# Nanobody variants against a phage major tail protein

Target, phage major tail protein (possibly a single domain): MSENQKILPVVNISKLYAAHLKTETLEKIDFDTPRYLEGVKQLGIKPKQNSDDYYHEGRKVLTEQTLEDITVTINITDLTDEDECYLMGHKLAKTGGFIRNGNDIAPTVAFLYEADKAQGVKQYGILYAGTCGLGDETIKDQEGKTNYQSKQIQASFRPLINGKWQYKVSSDSPNVTQEFLKNFFNQVTLAEELEEQTDNKVTQ

Starting nanobody (VHH): QLQLVESGGGLVQAGGSMRLSCAASGSIKMYVMGWHRQAPGKQRELVAAIADTVTGYDDSVKGRFTISRDNTKNTVYLQMNSLKVEDTAVYYCARFSPKTNEAAYWGQGTQVTVSS

Co-folded model of the target and the binder:
């Protein structure tokens, strides 16, 4: 039996940027200019959903999904002191390094990424409103081999006040331009729906 | 299917306060929730919205209304202070569709009447 290969939605990540959310009102959503995070190794996006099934004449005819949580994990070689503070709300120390305080409030950040899909296609994405927390850290003794240690960032994502939590575009998507992709990381794009005929409510 | 049930409306004197509640039959945690109102002869308008802990308000109610929620009770609240006659309307709770960024599930509404 021949079968089509499945392509996982998250494969190899090649670029990662982060941007603080500056303004979030009903009228305006605004972000800082994205900053590059060097050394990304892996990005995992794990939405959690509950399912409700509806039956008609003993057969399942509808499954309704309710989103419960969005967890994102990032494996990265290491973070500079400035990147640590930028993502997690820590403060630089006078003597160098940074301080983690019990009262630190992690800022809301967007993550912008470029990933490889199968067959040479690139995926670009924005995760809009995440709050980073500490991941597990393991500091190991080196025992005769170089053992590169990485850092895990865990973030919990929510929708923006406009309802969006993720935007994705592939290099082979319809309507995408090379100019848009070239500039993808210069700002946080608040993507708009194609053809806005979704707001007719009562008169139809 | 999600159900939204509003309560807490009624008659109140101008300058008074009132708190509306919206009980949801399912999780609201990962959704934008909103309060809309419709005055007689007017279009329904968004009054307040909440995404997680982030809130937004129409200019006509800023500083007077506070939207909040309790995810463990799947309940959204609207605290209305310094009420004006112009706030008289049917108030609707809504859950926004993540796809359309518009309200997709509505409650039946609760009447708020502000007398002078």
């Amino acid at each position: 039996m021949s079968e089509n290969q499945k392509i996982l939605p998250v494969v190899n990540i090649s670029k990662l940027y982060a941007a603080h959310l500056k303004t979030e009102t009903l009228e305006k959503i605004d972000f800082d200019t994205p900053r590059y995070l060097e050394g990304v190794k892996q990005l995992g996006i794990k939405p959690k959903q509950n399912s409700d099934d509806y039956y008609h004449e003993g057969r399942k005819v509808l499954t309704e999904q309710t989103l419960e949580d969005i967890t994102v994990t990032i494996n990265i070689t290491d973070l500079t002191d400035e990147d640590e503070c930028y993502l997690m709300g820590h403060k630089l120390a006078k003597t160098g390094g940074f301080i983690r305080n019990g009262n630190d409030i992690a800022p809301t950040v967007a993550f912008l990424y470029e990933a490889d899909k199968a067959q040479g296609v690139k995926q670009y994405g924005i995760l809009y409103a995440g709050t980073c927390g500490l991941g597990d850290e393991t500091i190991k003794d080196q025992e005769g081999k170089t053992n590169y240690q990485s850092k895990q960032i865990q973030a919990s994502f929510r929708p923006l006040i406009n309802g969006k939590w993720q935007y994705k575009v592939s290099s082979d998507s319809p309507n995408v331009t090379q100019e848009f992709l070239k500039n993808f990381f210069n700002q946080v794009t608040l993507a708009e729906e194609l053809e806005e005929q979704t707001d007719n409510k009562v008169t139809q | 299917q999600l159900q939204l049930v509003e309560s807490g409306g009624g008659l109140v004197q101008a300058g008074g306060s009132m708190r509306l509640s919206c009980a949801a039959s399912g999780s609201i945690k990962m959704y934008v929730m909103g309060w809309h109102r419709q005055a007689p002869g007017k279009q329904r308008e968004l009054v307040a919205a909440i995404a997680d802990t982030v809130t937004g308000y129409d200019d006509s109610v800023k500083g007077r209304f506070t939207i909040s929620r309790d995810n463990t009770k799947n309940t959204v609240y609207l605290q209305m202070n310094s009420l004006k006659v112009e706030d008289t309307a049917v108030y609707y709770c809504a859950r926004f569709s993540p796809k359309t960024n518009e309200a997709a599930y509505w409650g039946q509404g609760t009447q708020v009447t502000v007398s002078s």

The site comprised a target strand around T66 to I70, a loop from R158 to K164, and a patch at E24 to E27. The nanobody's M30 and Y31 lay against the strand, while its V32, A49 and A51 gathered around target I161. Numbering is sequential along each chain, not by an antibody scheme, and all mutations are in the nanobody.

Every structure and effect on binding described here was computed, not measured. Each candidate was made from, and compared with, the working design, meaning the best up to that point.

## Candidate 1: I50L, T55I, T100V

Per the model, binding after I50L, T55I and T100V dropped far below that of the start. In CDR2, I50 and T55 had grazed target I161, while T100 in CDR3 had a backbone hydrogen bond to target E193. Valine could in principle keep that bond, and with no reliable placement for the variant, the contacts left the loss unexplained.

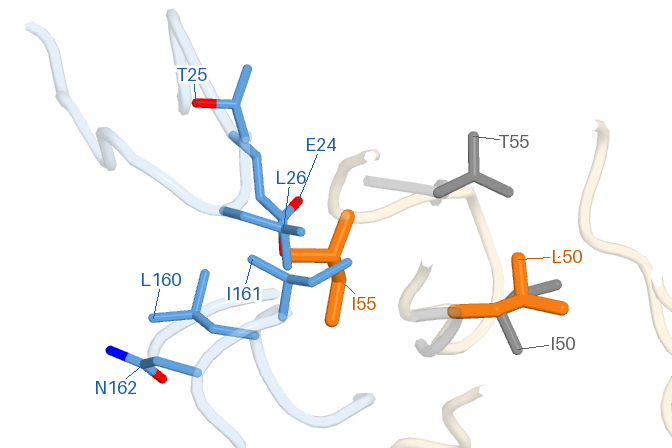
T55I and I50L overlaid on the earlier pose near target E24, L26 and I161, with old side chains gray, new ones orange and target residues blue. Dashes in these pictures mark polar contacts in a single prediction; the text goes by what most predictions agree on, which may be fewer bonds.

## Candidate 2: M30N, Y31M, I50Y

When M30N, Y31M and I50Y went in, predicted affinity fell sharply and the docking became uncertain. In CDR1, M30 had stretched along target L67 to I70, and Y31 had rested on target T66 and L67, hydrogen-bonding to the latter's backbone. A shorter, polar asparagine and the loss of tyrosine may have loosened this hold, though added bulk at 50, beside target I161, could also have contributed.

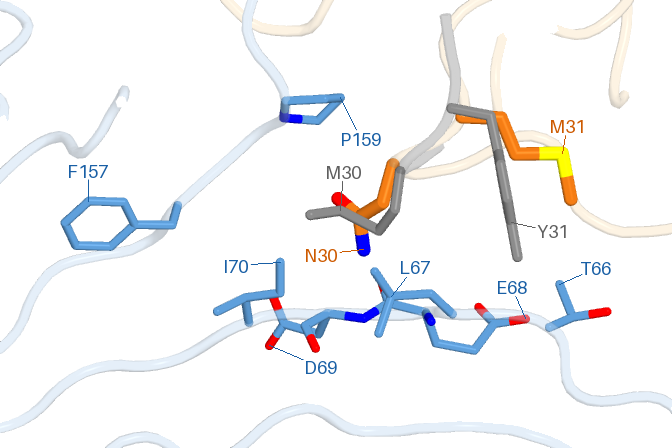
M30N and Y31M overlaid on the earlier pose along target T66 to I70.

## Candidate 3: Y31R, A49F, D52T

After Y31R, A49F and D52T, computed affinity was much lower, with no dependable pose. Besides replacing Y31 at the strand, the set altered two CDR2 contacts: A49 with target I161 and D52 with target R158. Phenylalanine may not fit where alanine sat, but its effect was not isolated.

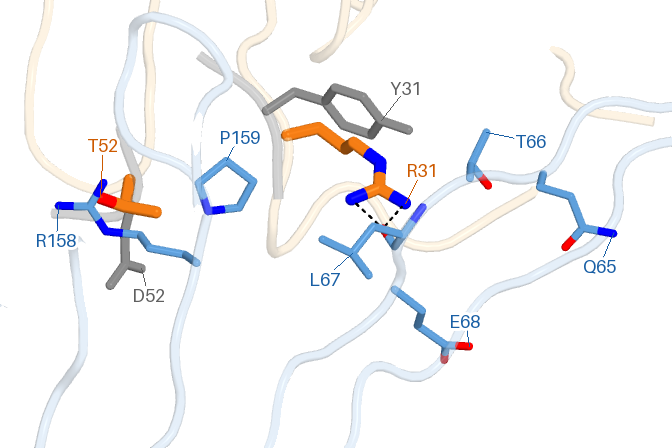
Y31R and D52T with target T66, L67 and R158.

## Candidate 4: V54R, P98S, N101S

The set V54R, P98S and N101S greatly underperformed the working design in the model and could not be placed confidently. V54 in CDR2 had leaned on target E24 and R158. In CDR3, P98 had brushed target G163, and N101 had hydrogen-bonded to the backbone of target N162 and G163. Repulsion between the new arginine and target R158 was one possible cause.

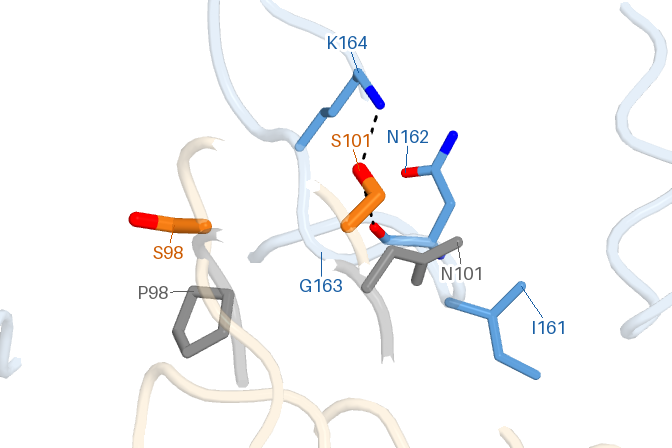
N101S and P98S beside target I161 to K164.

## Candidate 5: Y31P

The Y31P variant was predicted to bind far less avidly than the working design, and its position was unresolved. Proline cannot donate a hydrogen bond as Y31 had to target L67. It also restricts the backbone, so it may have distorted CDR1 and displaced the neighbouring M30 and V32.

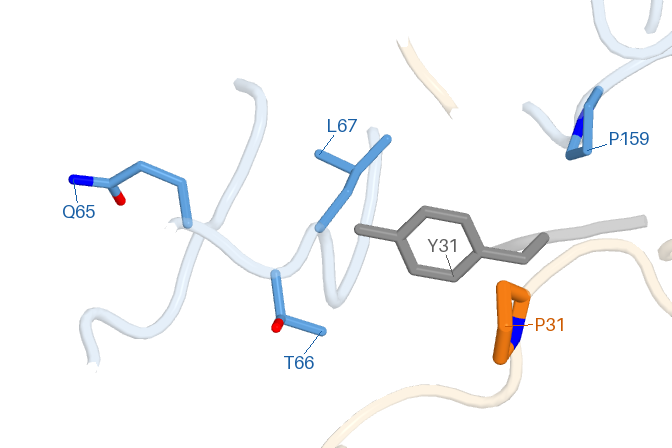
Y31P overlaid on the earlier pose near target T66, L67 and P159.

## Candidate 6: G56A

With G56A in place, the nanobody underperformed the working design in predicted binding. G56 in CDR2 had only skimmed target L26 and I161, and the variant gave no trustworthy pose. There may be little room for a methyl group here, or the backbone may need glycine's flexibility.

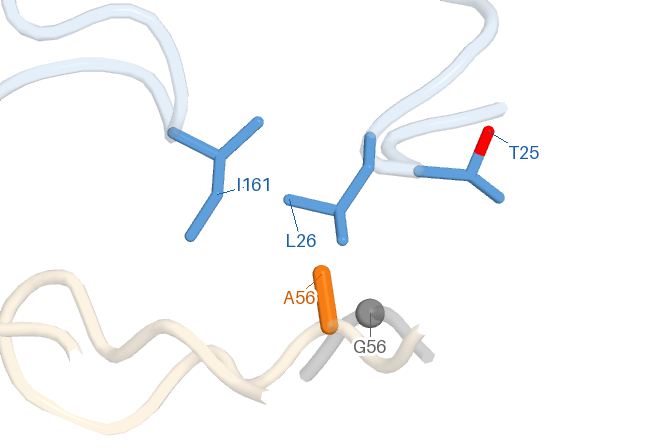
G56A beside target T25, L26 and I161.

## Candidate 7: V32I

Modelled binding moved steeply downward after V32I. V32 in CDR1 had nestled against target P159 and I161, whereas the isoleucine variant had no convincing fit. The mutation adds just one carbon and stays hydrophobic, which suggested a tight limit on size.

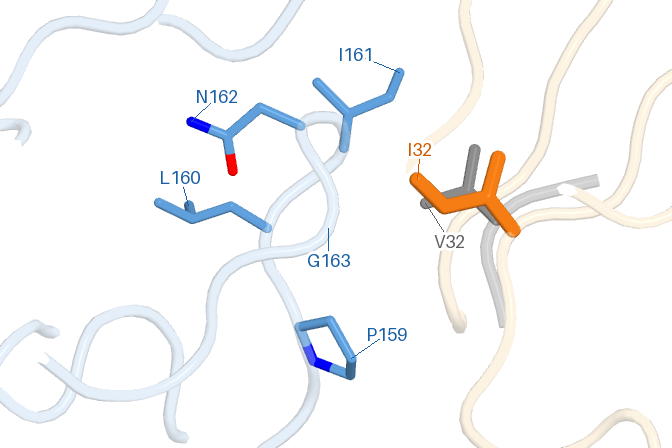
V32I against target P159 to G163.

## Candidate 8: Y31Q

Putting in Y31Q raised predicted affinity greatly, and this became the working design. Glutamine only grazed target L67, giving up tyrosine's packing and hydrogen bond, and N101 lost its bonds to target N162 and G163. Meanwhile, the nanobody's Q1 gained a backbone hydrogen bond to target E64, and its F96 settled against target N162. The interface may have shifted favorably, but these contacts did not explain so large a gain.

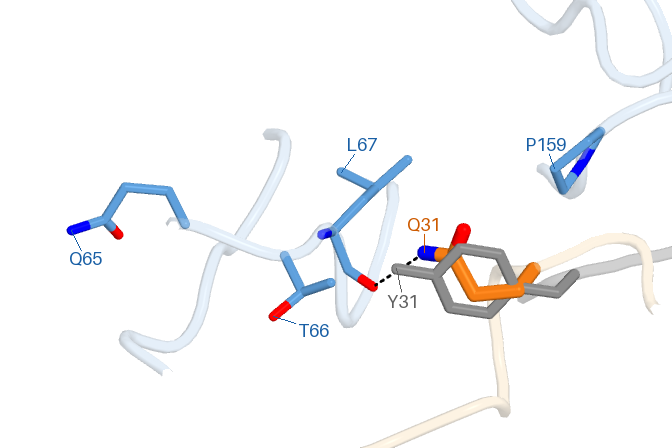
Y31Q with target Q65, T66, L67 and P159.

## Candidate 9: S27K, V32F, G56V

After S27K, V32F and G56V, expected affinity was far lower, and no clear binding mode emerged. S27 in CDR1 had made only light contact with target E68. Crowding around target I161 seemed the likelier cause, since smaller enlargements at 32 and 56 had each been unfavorable alone.

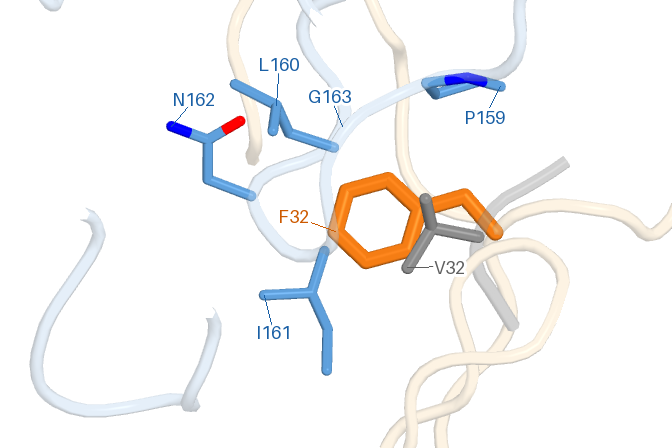
V32F overlaid on the earlier pose against target P159 to G163.

## Candidate 10: P98V

P98V roughly matched the working design in computed binding and was not kept. Proline had lightly touched target N162 and E193, while valine made no consistent contact. The nanobody's Q1 also lost its bond to target E64, suggesting that neither this bond nor the proline was essential.

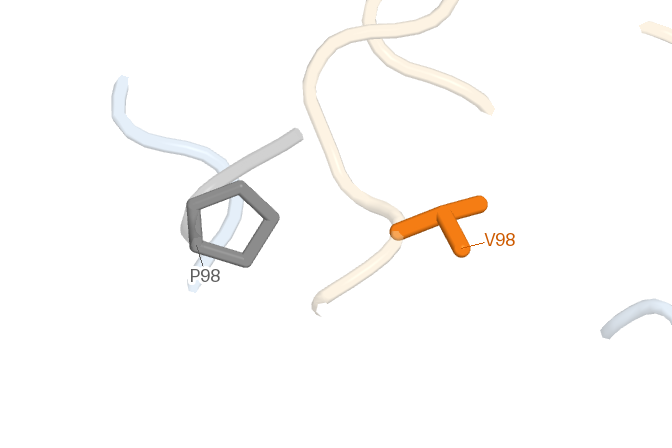
P98V with the old binder overlaid on the new pose and no target residue near enough to draw.

## Candidate 11: V32T

The V32T variant was expected to bind more avidly than the working design, and replaced it. Valine had packed against target P159 and I161. Threonine kept the latter contact and hydrogen-bonded to the backbone of target L160, while the nanobody's A51 picked up target P159. Threonine probably suited this spot because it supplies a hydroxyl within about the same space as valine.

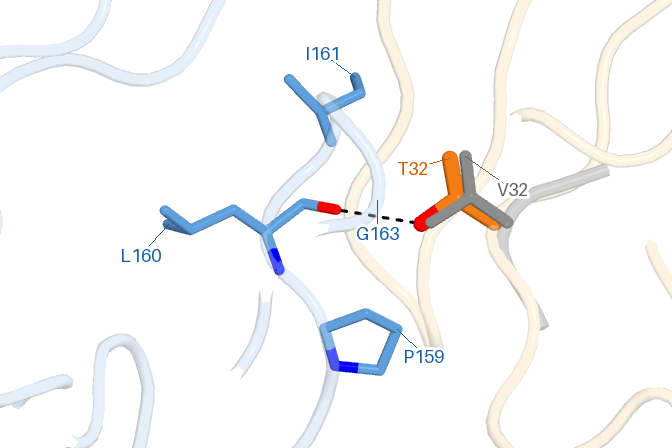
V32T with target P159, L160, I161 and G163.

## Candidate 12: T32V, P98F, K99N

With T32V, P98F and K99N in place, modelled binding fell short of the working design. F98 reached target L67 and N99 brushed target E193, but position 32 lost its bond to target L160. The nanobody's A51 and F96 also came away from target P159 and N162, respectively. The new contacts apparently did not offset these losses.

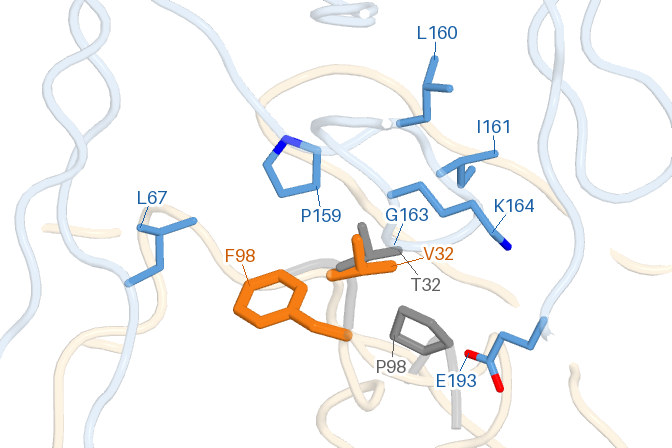
T32V and P98F with target L67, L160, I161 and E193.

## Candidate 13: Q31Y, D52S, N101G

After Q31Y, D52S and N101G, predicted affinity was higher, and all three were carried forward. Y31 regained its packing on target T66 and L67 and its bond to the latter's backbone. S52 lay against target R158 as aspartate had, so that contact did not require a negative charge. G101 skimmed target N162 and K164, where N101 had no longer made stable contact. Since glutamine had earlier beaten tyrosine, the preference at 31 may depend on context, or the other mutations may have supplied the gain.

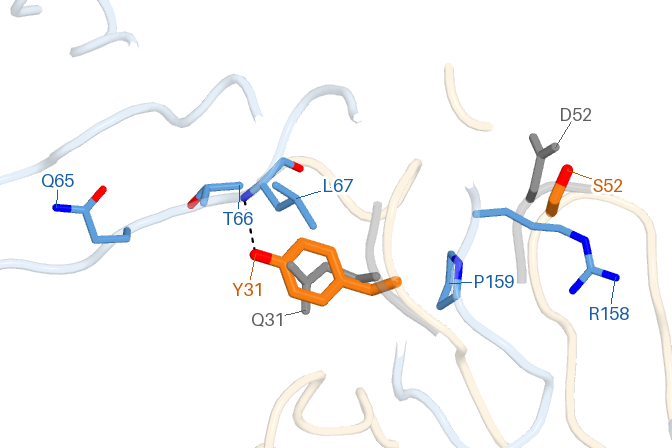
Q31Y and D52S with target T66, L67 and R158.

## Candidate 14: S27Q, T32W, S97L

The set S27Q, T32W and S97L ranked far below the working design in predicted binding, without a credible pose. S27 and S97 had only glanced off target T66 and G163, respectively, whereas T32 had fitted closely against target L160, I161 and G163. Tryptophan was probably too large there, though it was not tested alone.

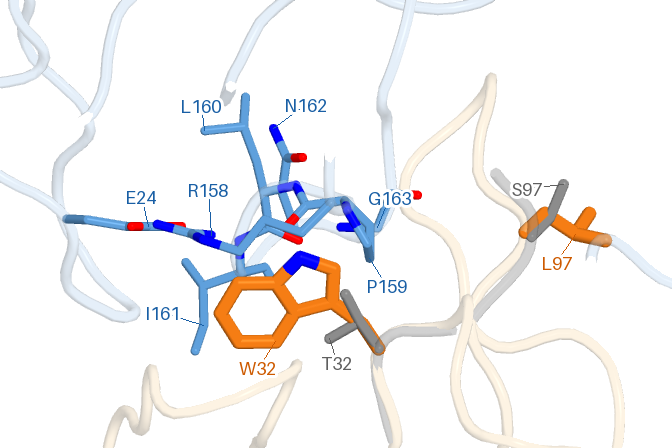
T32W and S97L overlaid on the earlier pose near target R158 to G163.

## Candidate 15: Y31E, T32I, S52A

The Y31E, T32I and S52A variant was predicted to bind much less avidly than the working design, and its placement was uncertain. It removed the ring lying on the target strand and trimmed the side chain beside target R158. Isoleucine at 32, unfavorable alone earlier and lacking a hydroxyl for target L160, was a plausible contributor.

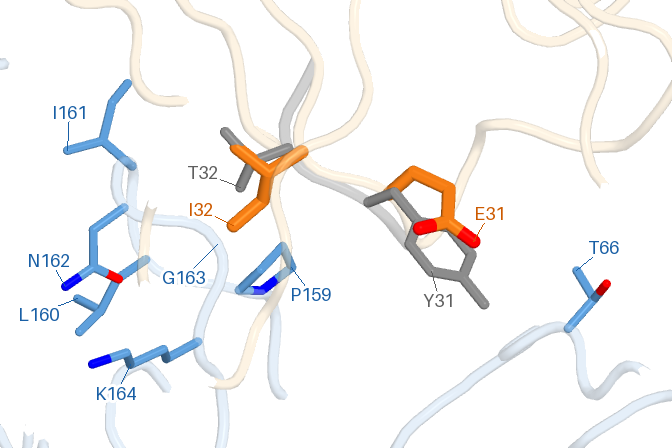
T32I and Y31E overlaid on the earlier pose near target T66, L160 and I161.

## The final design and what the predictions favor

Candidate 13 ranked best overall, with predicted binding far above the start and a confidently modelled interface. Its net mutations were V32T, D52S and N101G.

Final sequence: QLQLVESGGGLVQAGGSMRLSCAASGSIKMYTMGWHRQAPGKQRELVAAIASTVTGYDDSVKGRFTISRDNTKNTVYLQMNSLKVEDTAVYYCARFSPKTGEAAYWGQGTQVTVSS

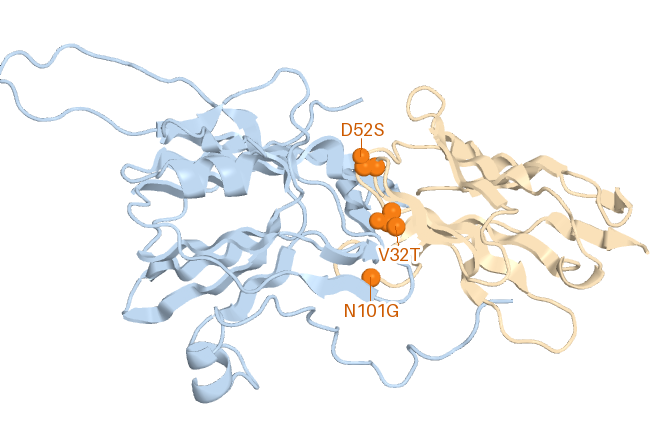
The whole final complex, with the target pale blue, the nanobody pale orange and side chains that differ from the start as orange spheres.

The predictions favor compact side chains around target I161. Threonine is preferred at nanobody position 32, where it both packs and hydrogen-bonds to the backbone of target L160, accompanied by the nanobody's A49, A51 and G56. Along the target strand, the favored design uses the long, nonpolar M30 with tyrosine at 31, although glutamine did much better in the only direct comparison. The nanobody's S52 and V54 cover target R158, its L46 meets target L26, and its aromatic F96 rests on target N162 and G163. Position 98 tolerated valine.

The predictions argue against proline at 31, enlarging G56, and anything bulkier than valine or threonine at 32. Near this target loop, they favor a close fit and a well-placed hydroxyl over extra hydrophobic bulk.